# Tuning a nanobody against a DUF503 protein

The target is a DUF503 domain-containing protein from Pseudomonadota.

Target sequence: MPFSRIDNLPEGTLDADVWVAVVSLHLPEAQSLKGRRALVHPIVERAAKAGFAAADLSKGDRWQRAELAFAAVGRPGSGLKDRLSLFVDDLSRDPRLALLDVALEER

Starting nanobody, numbered sequentially along the chain: QVQLVESGGGLVQAGGSLRLSCAASGFTVSSYLMHWYRQAPGKEREWVAAISEGDGSTHYADSVKGRFTISRDNAKNTVYLQMNSLKPEDTAVYYCNVLVLPSPGNLGVYWGQGTQVTVSA

A model of the two together, with the target as the first chain:
């Protein structure tokens, strides 16, 4: 089928979904900023392997707290929210991490 | 509907014992990592103990190791915290907590209302 002029394109043809999860973590076994990094770094690596962008948003010297964001982009209906939810659920099963709060938002 | 209800708190003298209960509904406690937290007045919420899904491996904060025991009764869908050798420093509101995914895309973090534990000198 030939491409039509832009004014004839179906609504939503170039849509993408973006989902973000922001998690607040308590790290009871962390005893230093280095200890926090050692717990956070594998999480960021695991997110990347699962196809998510990840950011460590943690501020200050509170080494028993971490703030992380995870994001995905994909086609509408591709299950991004579900994939992010499953990833966060899997994180929550690590007894070294306590998830204090999660915000899961479409952007 | 996910709900957590703590009970068993009270006033006890130092050296005494209490058993806290966290009755859960809307999910199966053995399918999720369950936590106890506590919060003393003017302090941040502090992790106390956890029990893993499946095999029920237990984990404790250093401040309570050897004194507190987390357990569960799957038939009653309830998690317990047995607190022995209580100290005034254990005075806090105790909360149970879980993150559940009852269906894809329905992720939630849940806290109970808390139960007050007061340990007098």
């Amino acid at each position: 089928m030939p491409f039509s002029r832009i004014d004839n394109l179906p609504e939503g043809t170039l849509d993408a979904d973006v989902w973000v999860a922001v998690v607040s973590l308590h790290l009871p076994e962390a005893q230093s900023l280095k200890g926090r990094r050692a717990l956070v770094h594998p999480i960021v690596e695991r997110a990347a392997k699962a196809g998510f962008a990840a950011a460590d948003l943690s501020k200050g010297d509170r080494w028993q707290r971490a703030e992380l964001a995870f994001a995905a982009v994909g086609r509408p209906g591709s299950g991004l929210k579900d994939r992010l939810s499953l990833f966060v659920d899997d994180l929550s099963r690590d007894p070294r991490l306590a998830l204090l709060d999660v915000a899961l938002e479409e952007r | 509907q996910v709900q957590l209800v703590e009970s068993g708190g009270g006033l006890v003298q130092a050296g005494g014992s209490l058993r806290l209960s966290c009755a859960a509904s809307g999910f199966t406690v053995s399918s999720y990592l369950m936590h106890w937290y506590r919060q003393a007045p003017g302090k941040e919420r502090e992790w106390v103990a956890a029990i893993s899904e499946g095999d029920g491996s237990t984990h404790y904060a250093d401040s309570v190791k050897g004194r507190f025991t987390i357990s569960r009764d799957n038939a009653k869908n309830t998690v317990y915290l047995q607190m022995n050798s209580l100290k005034p420093e254990d005075t806090a509101v105790y909360y149970c907590n879980v993150l559940v995914l009852p269906s894809p895309g329905n992720l939630g973090v849940y806290w109970g209302q808390g139960t007050q534990v007061t340990v007098s000198a």

All structures and binding outcomes here are computed by a model rather than measured.

## CDR1, CDR3 and the target helix

Problem: What does Tyr32→Trp + Leu33→Tyr + Asn97→Asp do to the nanobody? Its Tyr32 and Leu33 rest against target Arg93, while Asn97 only grazes target Leu99.

Solution: The mutant is predicted to bind worse, and the model cannot place it confidently. Larger rings may crowd Arg93, though the new charge could also be responsible. The starting design remains the incumbent, the best so far.

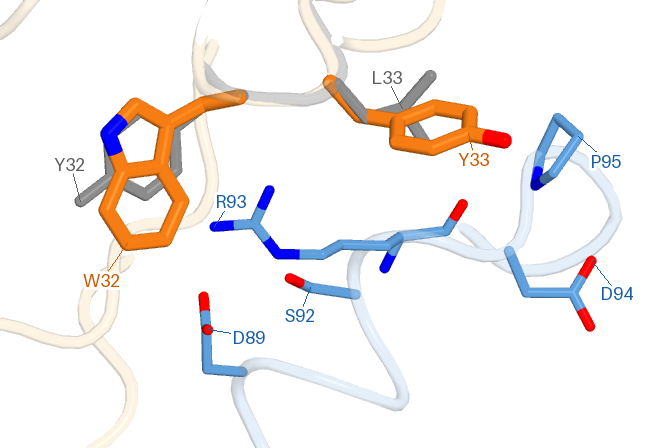
Leu33→Tyr and Tyr32→Trp, laid onto the earlier pose near target Ser92, Arg93 and Pro95, with old side chains gray, new ones orange and target residues blue. Dashes in these pictures mark polar contacts in a single prediction; the text counts only contacts that most of the models share.

Problem: How does Leu101→Phe + Gly105→Ser fare in CDR3? Leu101 lies against Ser85, Leu86 and Asp89 of a target helix, and the Gly105 backbone hydrogen-bonds to target Lys81 and Asp82.

Solution: Predicted binding is reduced, with no reliable pose. Phenylalanine may be too bulky here, or the loop may need the backbone freedom of glycine.

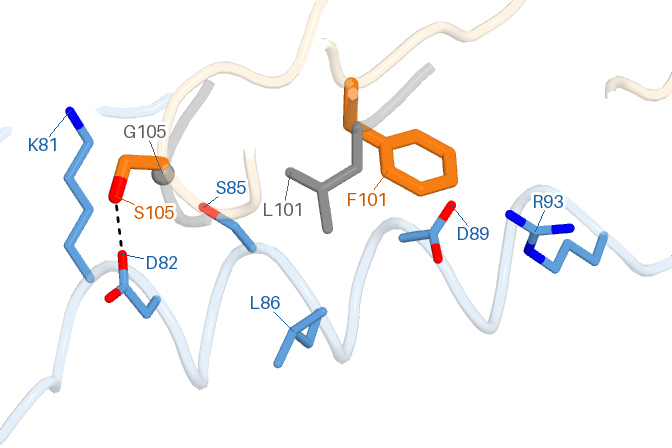
Leu101→Phe and Gly105→Ser beside target Lys81, Asp82, Ser85, Leu86 and Asp89.

Problem: What about Leu101→His + Leu107→Arg? Both binder leucines touch target Ser85 and Asp89, with Leu101 also reaching Leu86 and Leu107 reaching Val88.

Solution: Predicted affinity falls, and the pose is uncertain. Although the nearby aspartate could pair with arginine, this stretch of helix may prefer nonpolar cover.

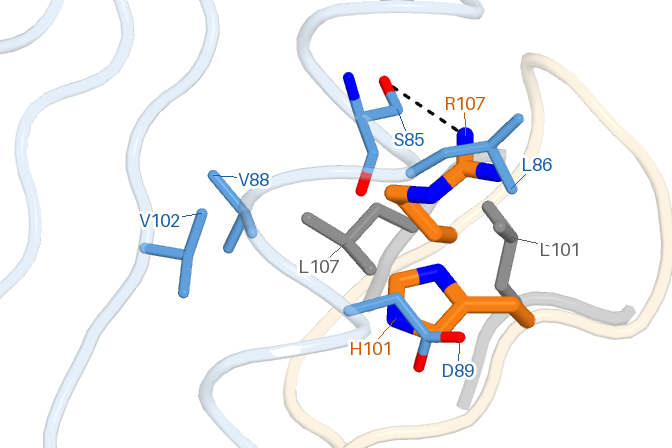
Leu107→Arg and Leu101→His with target Ser85, Leu86, Val88 and Asp89.

Problem: Does Tyr32→Asp + Leu107→Lys help or hurt? Binder Tyr32 sits on target Arg93, and Leu107 on target Ser85, Val88 and Asp89.

Solution: The pair is computed to be unfavorable, again without a trustworthy pose. Each new charge could complement one on the target, but that apparently does not repay the packing given up.

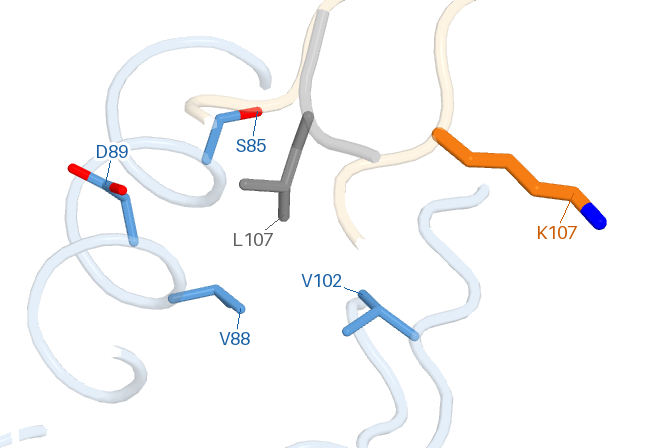
Leu107→Lys, laid onto the earlier pose, with target Ser85, Val88, Asp89 and Val102.

Problem: What follows from Leu33→Val + Leu107→Met? Binder Leu33 touches target Arg93, while Leu107 covers target Ser85, Val88 and Asp89.

Solution: This mutant is predicted to bind far better and becomes the incumbent. Val33 touches target Pro95 as well as Arg93, and Met107 keeps the leucine's partners. Framework Tyr37 gains packing and a hydrogen bond with target His26, and Gly105 trades its bond to target Asp82 for one to Ser85. A compact valine and a flexible methionine may let the nanobody settle more snugly, though their contributions cannot be separated.

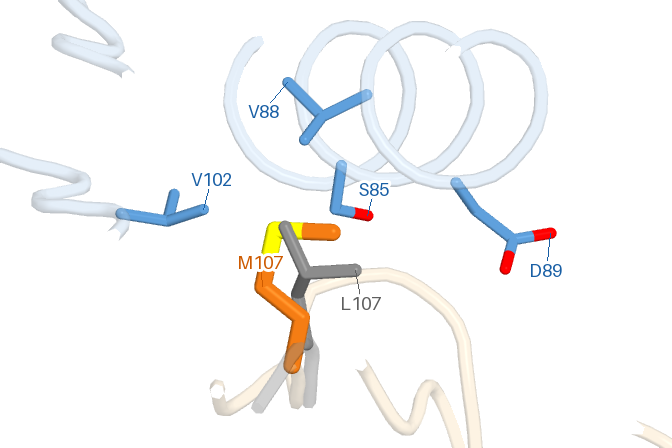
Leu107→Met against target Ser85, Val88, Asp89 and Val102.

## Around target Arg93, Pro95 and Leu99

Problem: How does CDR1 respond to Ser31→Ala + Val33→Ile? The Ser31 backbone hydrogen-bonds to target Arg93, and Val33 contacts target Arg93 and Pro95.

Solution: Predicted affinity falls sharply, and no convincing pose emerges. Alanine can still make a backbone bond, so the cause is not obvious. Position 33 may have little spare room, or the serine hydroxyl may support the loop.

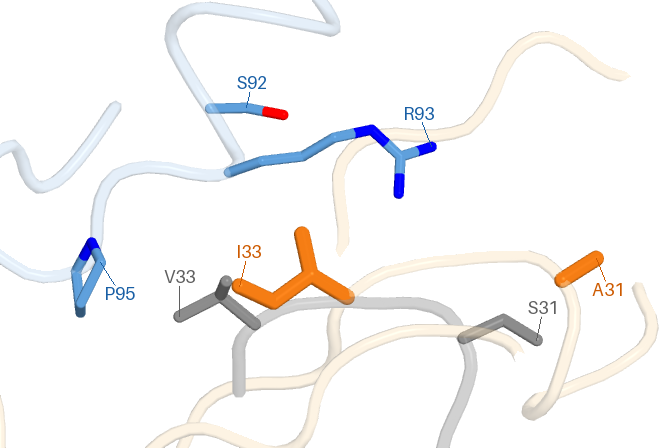
Val33→Ile and Ser31→Ala near target Ser92, Arg93 and Pro95.

Problem: What is the effect of Glu53→Trp + Leu99→Phe? Binder Glu53 forms a salt bridge with target Arg93, and binder Leu99 touches the target's Ser92 and Leu99.

Solution: Predicted binding is improved, and both mutations are carried forward. Trp53 lies against Arg93 and hydrogen-bonds to its backbone. Phe99 keeps the old contacts and extends to target Val88, Asp89 and Val102, plausibly filling space between helix and strand. Binder Asn97 gains a bond to the backbone of target Leu99, while Gly105 loses target Lys81 and Met107 loses Asp89. Broader packing seems to outweigh these losses and the missing salt bridge.

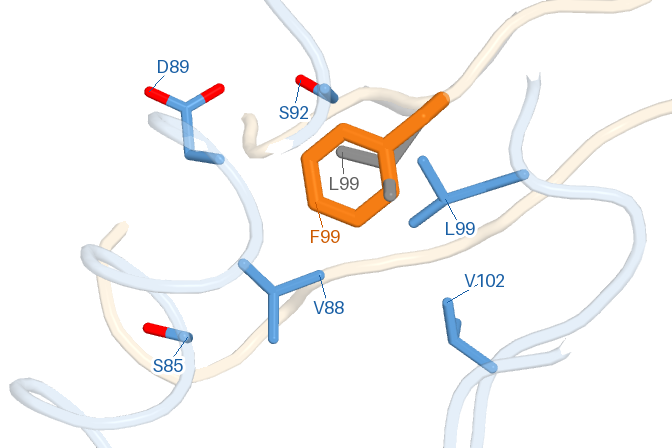
Leu99→Phe among target Val88, Asp89, Ser92, Leu99 and Val102.

Problem: Where does His59→Phe + Asn106→Asp lead? Binder His59 rests on target Pro95, and Asn106 has no lasting target contact.

Solution: The mutant is predicted to bind worse, so the incumbent stays. Phe59 touches target Pro95 and Arg96, while Asp106 remains out of contact. These contacts do not explain the decline.

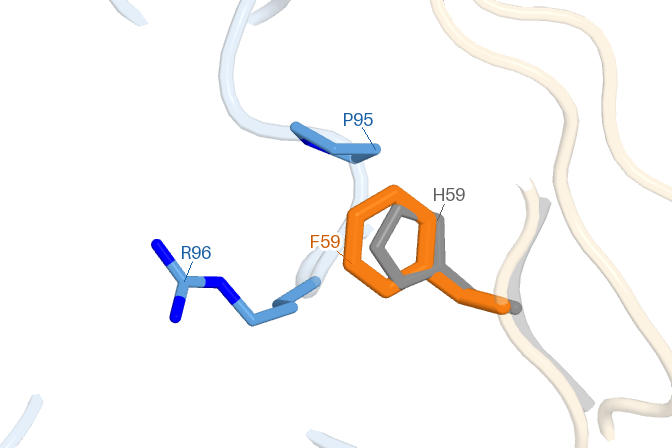
His59→Phe next to target Pro95 and Arg96.

## CDR3 along the target's strand and helix

Problem: What happens with Tyr32→Asp + Val109→Ile? Binder Tyr32 leans on target Arg93, and Val109 lies along the target strand from Leu99 to Val102.

Solution: Predicted affinity falls. Asp32 makes no stable contact, while Ile109 keeps the valine's partners. Binder Asn97 and Trp111 lose backbone bonds to target Leu99 and Leu100, respectively, and Tyr37 comes off Leu100. Losing the ring or enlarging position 109 may shift the nanobody along this strand.

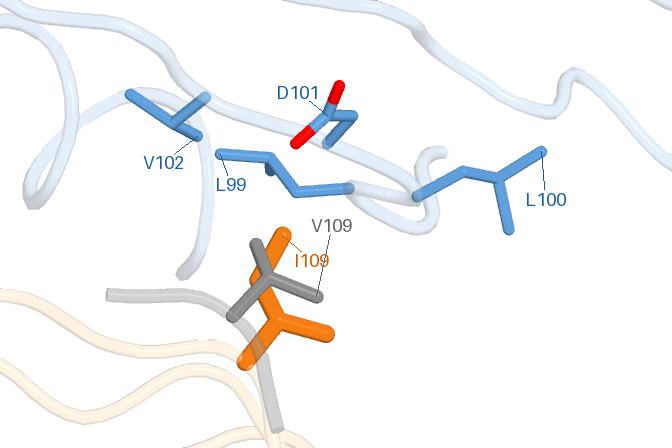
Val109→Ile along target Leu99, Leu100, Asp101 and Val102.

Problem: How does Tyr32→Asn + Leu101→Pro compare? Binder Tyr32 contacts target Arg93, and Leu101 spans target Ser85, Leu86 and Asp89.

Solution: Predicted binding is greatly reduced. Asn32 loses touch with the target, and Pro101 retains only Asp89. Binder Trp53 and Asn97 lose their bonds to the target backbone, and Pro104 leaves target Asp82. Proline probably both shortens the reach and reshapes CDR3, on top of the lost tyrosine.

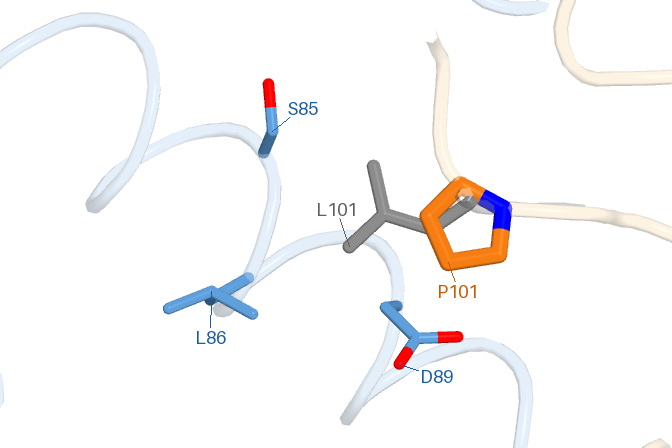
Leu101→Pro facing target Ser85, Leu86 and Asp89.

Problem: What comes of Pro102→Leu + Asn106→Asp? Neither of these CDR3 residues touches the target consistently.

Solution: Predicted binding is essentially unchanged, and the incumbent is kept. The new side chains also stay clear of the target, which probably explains the tolerance, although binder Leu101 slips off target Leu86.

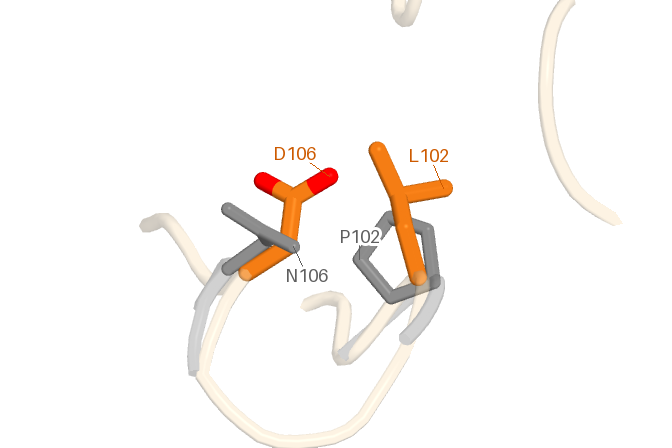
Pro102→Leu and Asn106→Asp, with no target residue close enough to be drawn.

Problem: What does Ser31→Asp + Phe99→Leu + Gly105→Tyr do? The backbones of binder Ser31 and Gly105 bond to target Arg93 and Ser85, respectively, and Phe99 touches target Val88, Asp89, Ser92, Leu99 and Val102.

Solution: The combination is computed to be strongly unfavorable, and its placement is unresolved. Leucine likely gives up the ring's reach, and tyrosine may not fit the glycine turn, but no single mutation can be blamed.

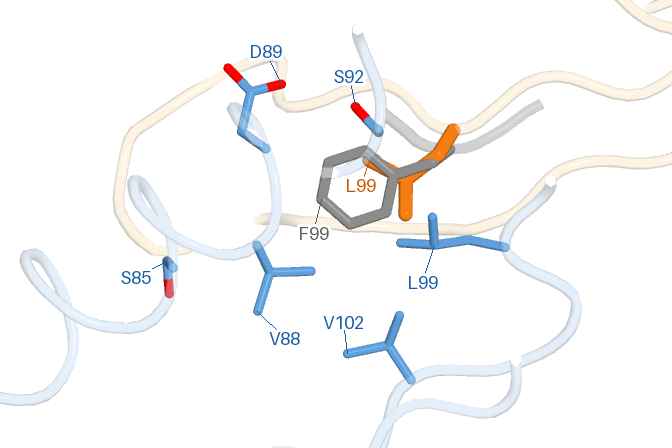
Phe99→Leu amid target Val88, Asp89, Ser92, Leu99 and Val102.

Problem: How does the nanobody take Tyr32→Ala + Val109→Pro? Its Tyr32 meets target Arg93, and Val109 runs beside target Leu99 through Val102.

Solution: It is predicted to bind much worse. Ala32 has no steady partner, and Pro109 keeps only target Leu100 and Asp101. Binder Asn97, Pro104 and Gly105 lose their links to target Leu99, Asp82 and Ser85, respectively, which suggests that much of CDR3 is displaced.

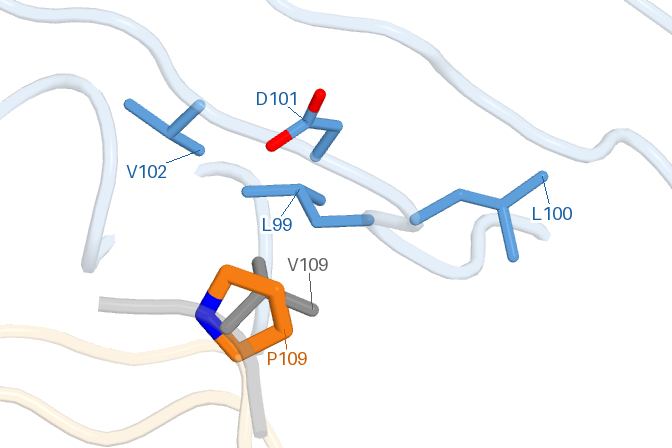
Val109→Pro beside target Leu99, Leu100, Asp101 and Val102.

Problem: What about Phe99→His + Val109→Tyr? Both binder residues touch target Leu99 and Val102, with Phe99 also reaching the helix and Val109 covering Leu100 and Asp101.

Solution: Predicted affinity falls steeply, and the model finds no dependable pose. Histidine may be too polar for this largely nonpolar patch, and tyrosine too large beside the strand.

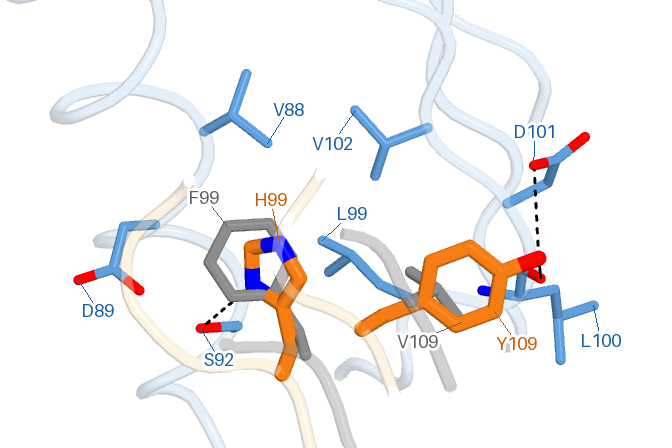
Phe99→His and Val109→Tyr with target Val88, Ser92 and the strand from Leu99 to Val102.

## CDR2 and the target's Arg93–Pro95 stretch

Problem: What results from Ser52→Asp + Trp53→Asp + Phe99→Leu? Binder Ser52 brushes target Pro95, Trp53 lies on Arg93 and bonds to its backbone, and Phe99 bridges the target's helix and strand.

Solution: Predicted binding is heavily reduced. Asp52 touches Pro95 and Asp53 forms a salt bridge with Arg93, but binder Leu99 reaches only target Ser92 and Leu99. Gly105 regains its bond to target Lys81, while Asn97 loses its backbone bond and Val109 leaves target Leu100. Charge pairing again seems a poor substitute for aromatic packing.

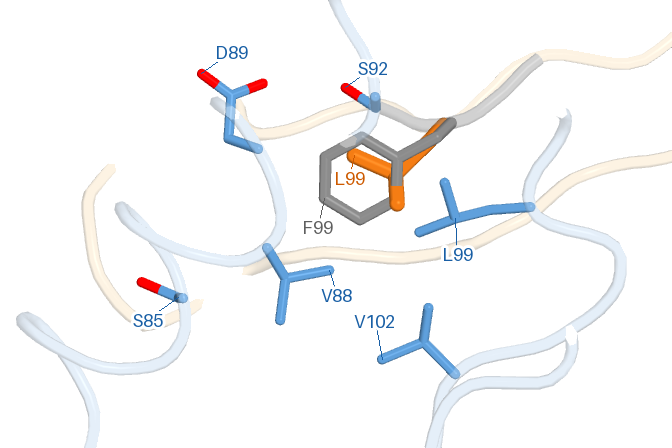
Phe99→Leu with target Val88, Asp89, Ser92, Leu99 and Val102.

Problem: How does His59→Phe + Pro102→Leu + Ser103→Arg fare? Binder His59 sits on target Pro95, while Pro102 and Ser103 make no persistent target contact.

Solution: Predicted affinity rises, making this the new incumbent. Phe59 stays on Pro95, and Leu102 and Arg103 remain out of contact. Binder His35 gains a hydrogen bond to the backbone of target Leu97, while Leu101 loses target Leu86. Phe59 also appeared in a mutant that fared worse, and Leu102 in a neutral one, so the contacts leave the gain largely unexplained.

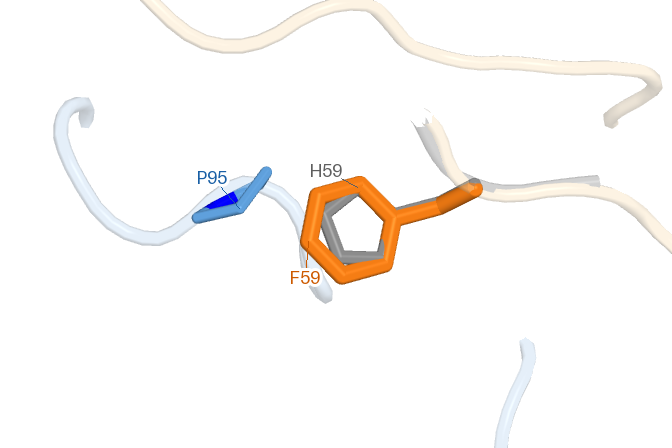
His59→Phe against target Pro95.

## The whole interface

The best design overall carries Leu33→Val + Glu53→Trp + His59→Phe + Leu99→Phe + Pro102→Leu + Ser103→Arg + Leu107→Met. It has a confidently modelled interface and is predicted to bind far better than the start.

Final nanobody: QVQLVESGGGLVQAGGSLRLSCAASGFTVSSYVMHWYRQAPGKEREWVAAISWGDGSTFYADSVKGRFTISRDNAKNTVYLQMNSLKPEDTAVYYCNVFVLLRPGNMGVYWGQGTQVTVSA

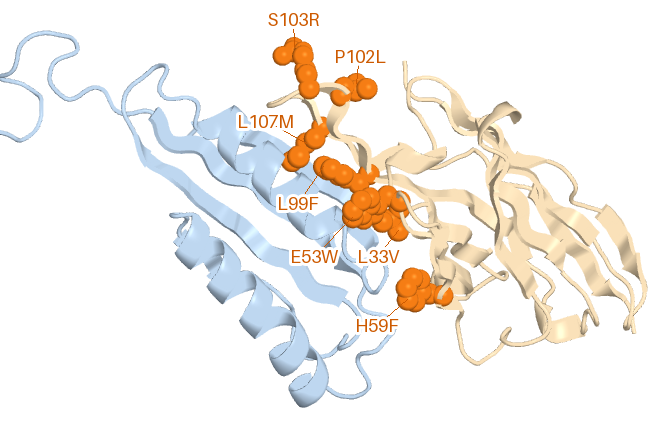
The final complex, with the target pale blue, the binder pale orange and side chains that differ from the start as orange spheres.

Because the mutations came in groups, the preferences at single positions are inferences. Around target Arg93 and Pro95, the predictions favor binder Ser31, Tyr32, a compact Val33 and an aromatic Trp53. Between the target's helix and strand, they favor Phe99, flanked by nonpolar Leu101 and Met107, with glycine at 105 and a modestly sized valine at 109.

In the final model, binder His35, Asn97 and Trp111 bond to the target backbone at Leu97, Leu99 and Leu100, respectively. Framework Tyr37 and Trp47 cover target His26, and Glu44 pairs with target Arg62 and Arg65, though none of these framework residues was varied. Binder positions 102, 103 and 106 lack steady contacts and look more permissive.

The predictions argue against replacing Tyr32, enlarging positions 33, 105 or 109, and putting proline at 101 or 109. They also disfavor trading packing for charge at 32, 53 or 107, even where an opposite charge lies close by on the target.